A glutamate on one helix marked the site on this target, a PaaI family thioesterase from Phyllobacteriaceae. Beside it lay a hydrophobic patch and a loop bearing aspartates. The binder was a 114-residue nanobody, numbered sequentially along its chain. All structures and binding outcomes were computed, not measured.

Target: MSADQSRLDAMKTFLAEAFAPWVKALNIEPVDVSEAGAVFRIPAGDNLARTGGIVCGQALSAIADTVGVLTLIGINDDGRIMTTVDMTTHFMRPVSTGDIEATVTILSNGRRMATARIDIRQVGSPKVCAGATCAYAYMG

Starting nanobody: QVQLVESGGGLVQVGGSLRLSCVVSGSFFGYFDVGWYRQAPGKRREMVADISFDDSTKYAGSVKGRFTISRDNAKKTSYLQMNNVKPEDTGVYYCRLKTNSNYWGQGTQVTVSS

Here is the predicted structure of the unmutated complex.
């Protein structure tokens, strides 16, 4: 099993074991991971949408926070505990239900802090619909 | 795959001491609470001690003041220090990683002899 497959398996396990049912209902699927970041697929259904088939901002913010955490879980193999310090999300274009993709880029990952960028787009489109920057602190 | 392996059990004299260890595989050990449980023959598995992710602890009344639970996140290990052991402490000791589905170790036998 490759190191990247082991990281993906750890991310999937953590998602199943650590998060409340409503977060798991986001249907986040880890697709790829490396030390530089990760890619996730979200088959966003009506349960995440407002009337009219637009994925709500609350779901997009939850996706961004969750995928940032999962990426660091997959990359870090040292038992460090992180907590989200802040997140800034920009909603630039409507996101329709269907296949969406979240790309996480690790901007820094030091001893006490990590910073990640999350870009959300429709699968098949180059346009970023929502973006987030997340900062994390390591406890202990 | 998450696995827990207990060790350190054995024979110990009444009033003696023993230290149990629980090593956990996987990268996210520190995010979850760890519990130690014990089961005597013919009895229910009972809680002995819990340690939260923030290191706060809880003990069963029967062991409070005698047992100490601790954890080392870098080593992915929980410890149960058993002091002033009594015959009623005899049993199989299990560790539990308190996730949504819960993971248990195989257990380690502690036998207290007079």
């Amino acid at each position: 099993m490759s190191a990247d497959q082991s990281r993906l398996d750890a991310m999937k396990t953590f998602l199943a074991e650590a998060f409340a049912p409503w977060v798991k209902a986001l249907n986040i699927e880890p697709v790829d991971v490396s030390e530089a970041g990760a890619v996730f697929r979200i088959p966003a259904g009506d349960n995440l949408a407002r009337t009219g088939g637009i994925v709500c901002g609350q779901a997009l913010s939850a996706i961004a926070d969750t995928v940032g955490v999962l990426t660091l879980i997959g990359i870090n193999d040292d038992g460090r505990i992180m907590t989200t310090v802040d997140m800034t999300t920009h909603f630039m274009r409507p996101v329709s239900t269907g296949d969406i993709e979240a790309t996480v880029t690790i901007l820094s990952n030091g001893r006490r802090m990590a910073t990640a960028r999350i870009d959300i787009r429709q699968v098949g489109s180059p346009k970023v619909c929502a973006g987030a920057t997340c900062a994390y602190a390591y406890m202990g | 795959q998450v696995q827990l392996v207990e060790s350190g059990g054995g024979l110990v004299q009444v009033g003696g001491s023993l230290r149990l260890s629980c090593v956990v595989s996987g990268s996210f050990f520190g995010y979850f609470d760890v519990g130690w449980y014990r089961q005597a023959p013919g009895k229910r598995r009972e809680m002995v001690a819990d340690i939260s992710f923030d290191d706060s602890t809880k003990y069963a009344g029967s062991v409070k003041g005698r047992f100490t639970i601790s954890r080392d996140n870098a080593k992915k290990t929980s410890y149960l220090q058993m002091n002033n052991v009594k015959p009623e402490d005899t049993g199989v000791y299990y560790c539990r990683l308190k996730t949504n589905s819960n993971y248990w170790g195989q257990g380690t036998q502690v036998t207290v002899s007079s």

In the starting model, the nanobody's CDR3 surrounded that glutamate, E17, while CDR1 lay across target F14, I73 and the loop from D77 to M82. This design served as the first lead.

According to the prediction, the F28R and Y31I variant bound far worse than the current lead. It could not be placed reliably on the target. Both original rings had touched target F14, and Y31 had also hydrogen-bonded to the backbone of R80 and M82. Losing aromatic cover there was a plausible cause, though the replacements could not be judged separately.

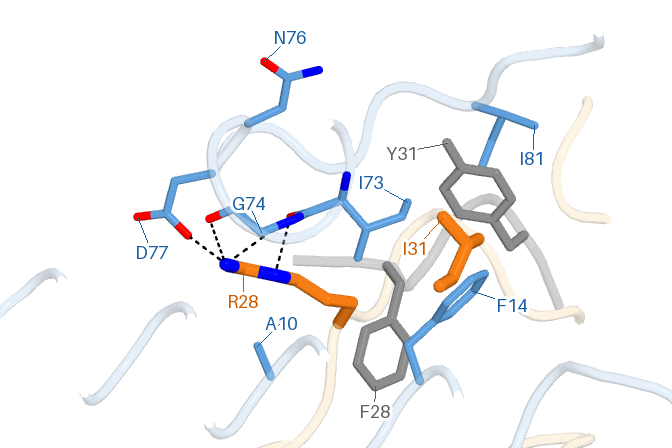
F28R and Y31I near target F14, I73 and I81, with old side chains gray, new ones orange and target residues blue. Each close-up shows one of several predicted models, with close polar atoms joined by dashes; the text counts only contacts that most of the models share.

When S27L and Y31A were applied, predicted binding weakened greatly. Binder residue 27 moved from target D77 to T13. A31 still touched F14 but lost the tyrosine's contacts with I73 and I81 and its backbone hydrogen bonds. Alanine's short reach probably mattered, although S27L may have contributed.

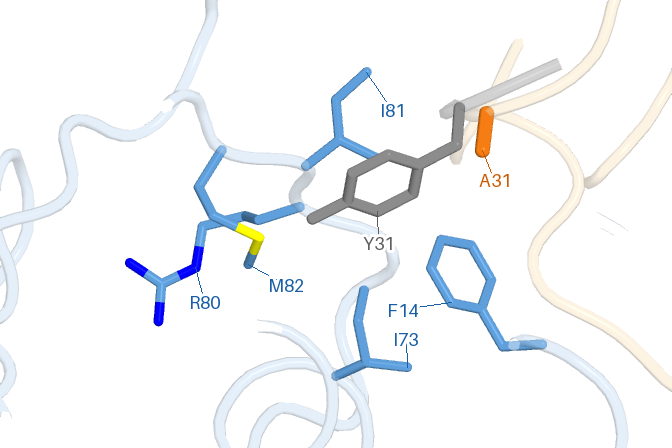
Y31A with target F14, I73, R80, I81 and M82.

Swapping in S101Y left a much weaker predicted binder. No dependable pose emerged. This CDR3 serine had hydrogen-bonded to target E17 through both backbone and side chain, an arrangement that a bulky ring seemed unable to reproduce.

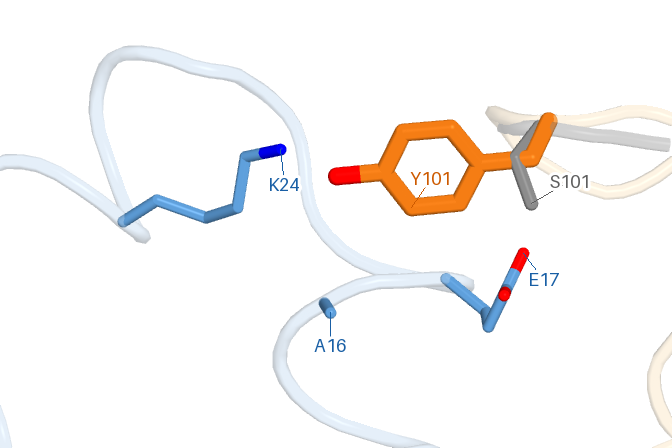
S101Y with target A16, E17 and K24.

With F28L and G30L, computed binding deteriorated against the current lead. L28 left target F14 and lay against T13 and E17, while L30 reached D78 and G79. Binder Y31 lost its hydrogen bond to M82, and framework K76 lost its salt bridge to D77. The new contacts apparently did not repay these losses.

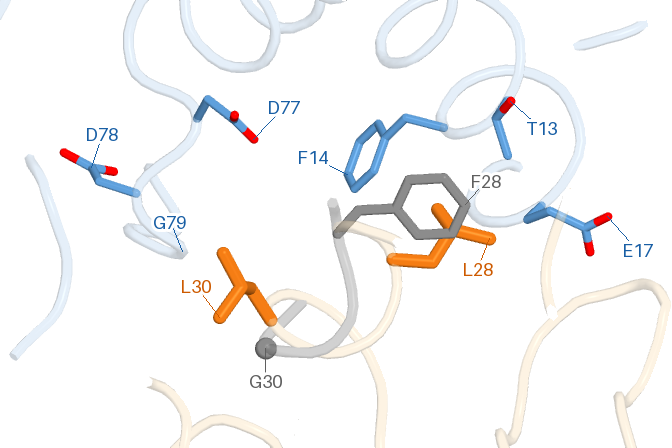
F28L and G30L near target F14, E17, D78 and G79, with the old binder laid onto the new pose.

In the model, G26F and F53Q appeared to leave the nanobody better at binding. The glycine had made no lasting contact, whereas F26 rested against target T13. Residue 53, in CDR2, only grazed I81 before and after. Binder F28 shifted from T13 to A10 and Y31 gained R80, while S27 left D77 and F32 left F14. Added cover on the helix was the likelier explanation, though untested alone. This design became the current lead.

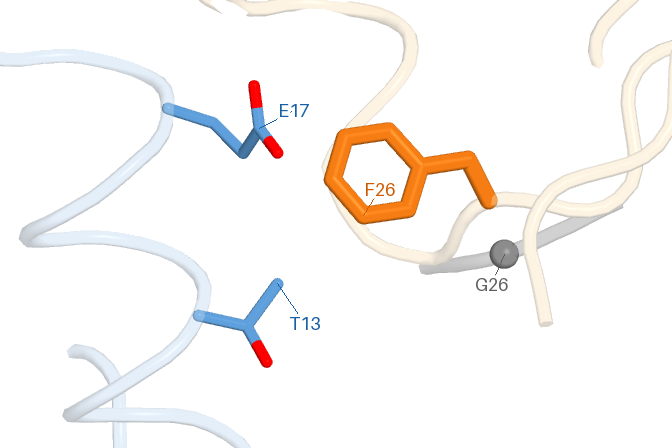
G26F near target T13 and E17, with the old binder laid onto the new pose.

The N100T variant was predicted to bind worse than the current lead. In CDR3, the asparagine had hydrogen-bonded to the backbone of target A16, E17 and F19. Threonine kept the A16 and E17 bonds and added one to K24, but missed F19. The longer amide seemed a better match for the backbone exposed at the helix end.

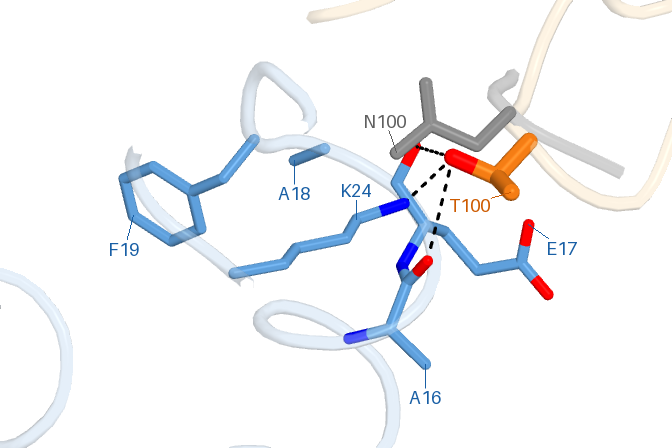
N100T with target A16, E17, F19 and K24.

With S27I applied, modelled binding strengthened. The serine had only brushed target G79; isoleucine settled against D78, and neighbouring binder F28 gained contact with G79. The larger, branched side chain probably helped seat CDR1 against the target loop. S27I was carried forward in the current lead.

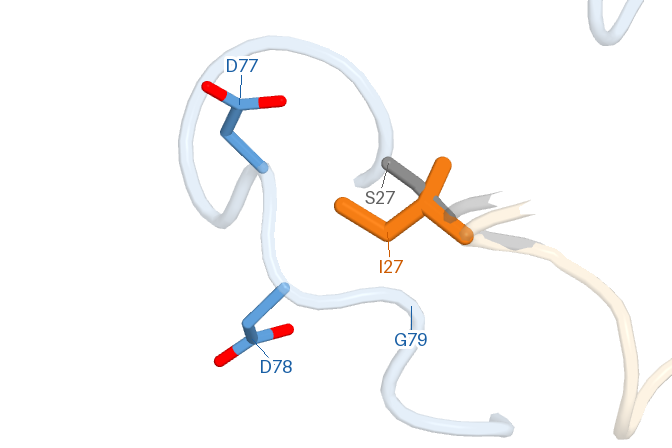
S27I with target D77, D78 and G79.

Introducing F28V and T99N gave a far weaker binder by prediction. The model found no trustworthy placement. Binder F28 had spanned target A10, F14, I73 and G79, and T99 had both touched and hydrogen-bonded to E17. With both sides of the interface altered, either replacement could have been responsible.

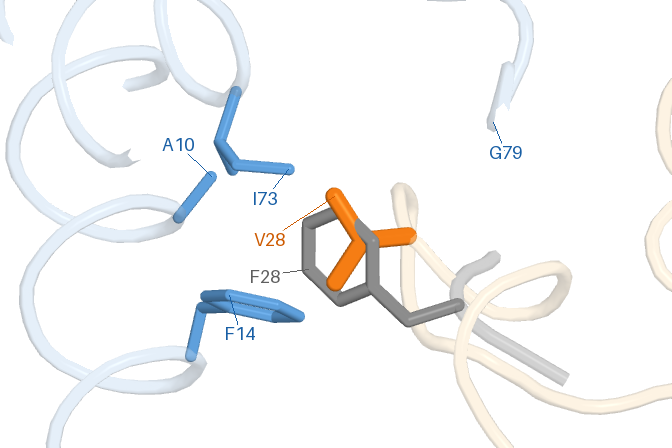
F28V with target A10, F14, I73 and G79.

For S101Y, now made in the updated lead, predicted binding deteriorated. The loss was less severe than before, and a pose was obtained. Y101 lay against target A16 and E17 but formed none of the serine's hydrogen bonds to E17, suggesting that extra surface was a poor substitute for them.

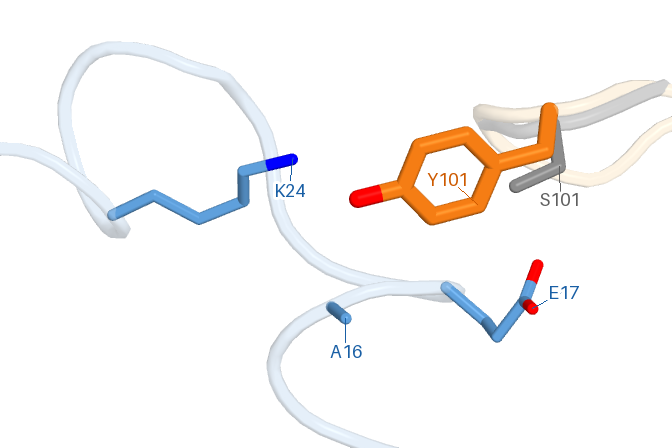
S101Y beside target A16, E17 and K24.

In this model, Q53N and T99I appeared to leave the nanobody much worse at binding. Its position on the target became uncertain. Binder Q53 had hardly met target I81, whereas T99 had hydrogen-bonded to E17. Isoleucine has no hydroxyl to offer a carboxylate, making T99I the more likely cause, though it was not isolated.

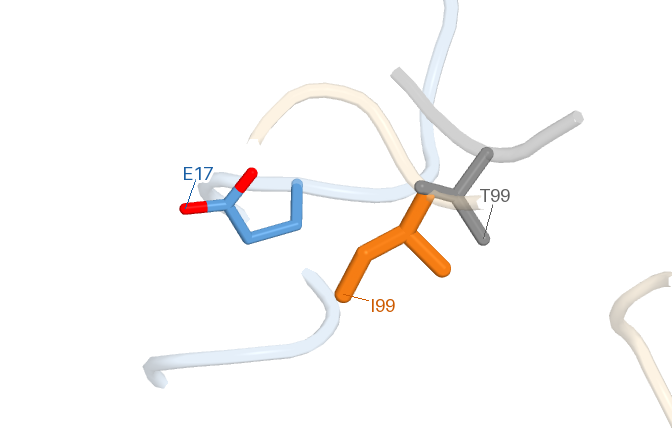
T99I with target E17.

According to the prediction, the F32V variant bound far worse than the current lead. The CDR1 phenylalanine had covered target E17 and A18, but valine kept no stable contact. Binder N100 also lost a backbone hydrogen bond to E17, so the ring may have supported CDR3 as well as filling space.

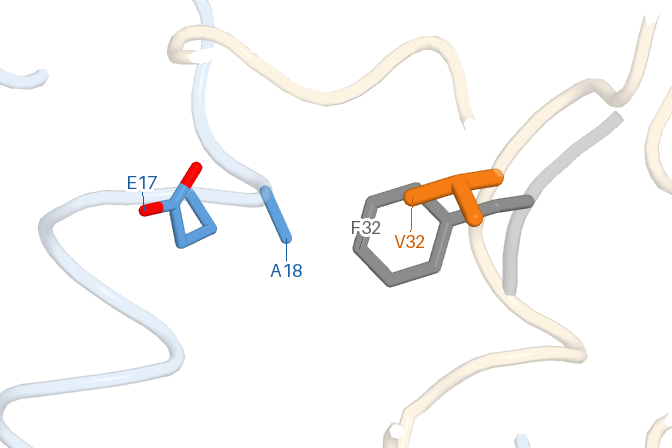
F32V with target E17 and A18.

When Y31K and S101Y were applied, expected binding fell sharply. No credible complex was obtained. Binder Y31 had touched target F14, I73, R80 and I81 and bonded to the loop backbone, a combination that a flexible, charged lysine would struggle to supply. S101Y had already lowered predicted binding alone, so the lysine's share remained unclear.

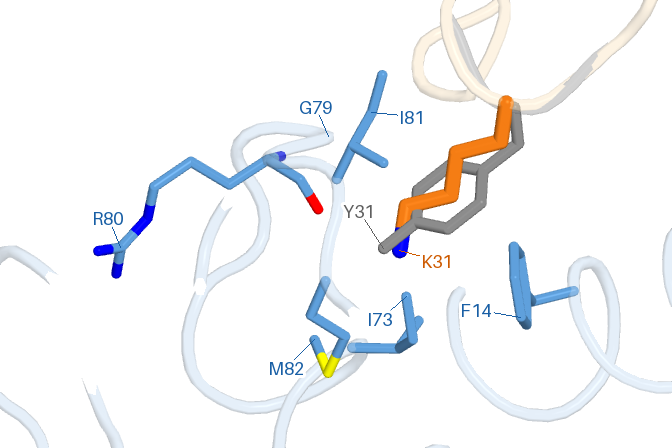
Y31K near target F14, I73, R80 and M82, with the variant laid onto the earlier design's pose.

Swapping in F28L alone produced a much weaker predicted binder. Leucine still met target F14 and I73 but lost A10 and G79. Hydrophobicity by itself seemed insufficient here, with the patch calling for the breadth of a ring.

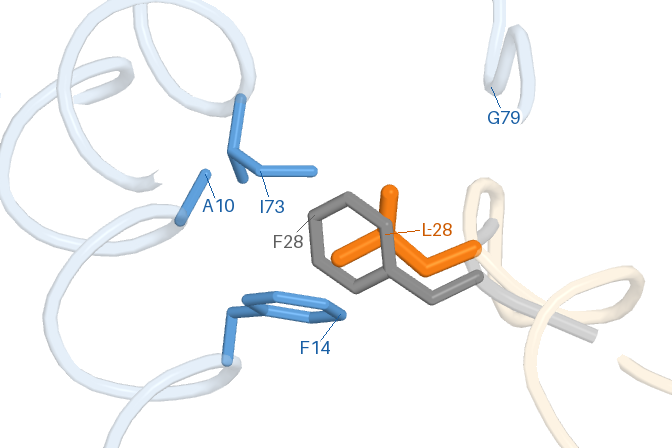
F28L with target A10, F14, I73 and G79.

With G30S and Y103W, computed binding improved over the current lead. Where glycine had skimmed target I81, S30 hydrogen-bonded to the backbone of G79. In CDR3, W103 gave up the tyrosine's hydrogen bond to E17 but lay across both T13 and E17. The pose shifted: binder F26 gained A10 and F14, and I27 moved from D78 to R7, while F28 left G79 and Y31 lost its bond to R80. Broader helix coverage and the serine's bond may both have helped. The pair was kept in the current lead.

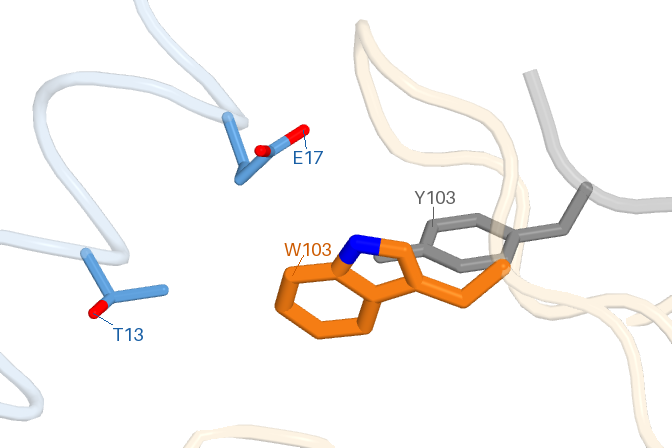
Y103W with target T13 and E17.

F28I and Q53I appeared, in the model, to leave the nanobody far worse at binding. Binder F28 had by then been nestled among target A10, M11, F14, I73, G74 and D77; isoleucine retained only F14. Residue 53 lost I81, F26 lost A10 and F14, and I27 moved from R7 to D77. This fitted the need for a ring at 28, although Q53I could have added to the loss.

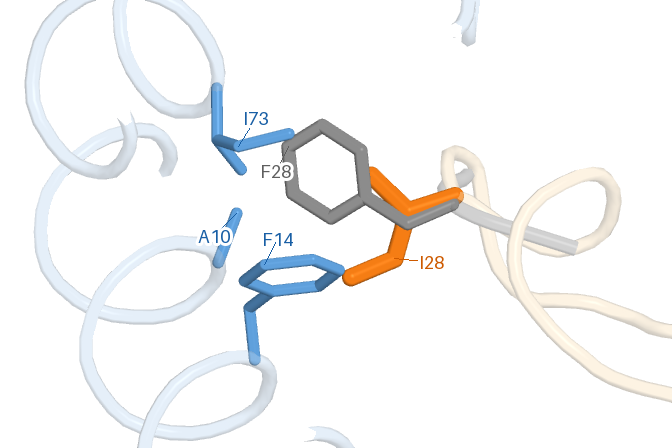
F28I near target A10, F14 and I73, with the old binder laid onto the new pose.

The best design overall carried G26F, S27I, G30S, F53Q and Y103W. It was predicted to bind far better than the starting nanobody, with a confidently modelled interface.

Final nanobody: QVQLVESGGGLVQVGGSLRLSCVVSFIFFSYFDVGWYRQAPGKRREMVADISQDDSTKYAGSVKGRFTISRDNAKKTSYLQMNNVKPEDTGVYYCRLKTNSNWWGQGTQVTVSS

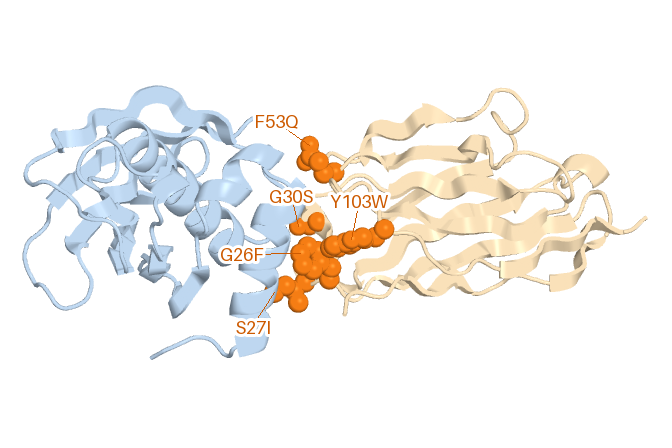
The final complex, with the target pale blue, the binder pale orange and side chains that differ from the start as orange spheres.

The predictions favored aromatic cover on the target's hydrophobic surface. Binder F28 filled the patch around A10, M11, F14 and I73, and F32 covered F14, E17 and A18. Binder Y31 joined ring contacts to backbone hydrogen bonds, made with target D77 and D78 in the final model. Around target E17 and the adjacent backbone, the predictions favored compact hydrogen-bonding side chains: N100, S101 and probably T99.

At the edges, isoleucine at binder position 27 improved predicted binding on its own. F26 and W103 along the helix, S30 at the G79 backbone and Q53 beside I81 were supported only as parts of pairs. The changes to avoid were smaller aliphatic residues at 28 or 32, threonine at 100 and tyrosine at 101, and probably any loss of the tyrosine at 31 or the threonine at 99.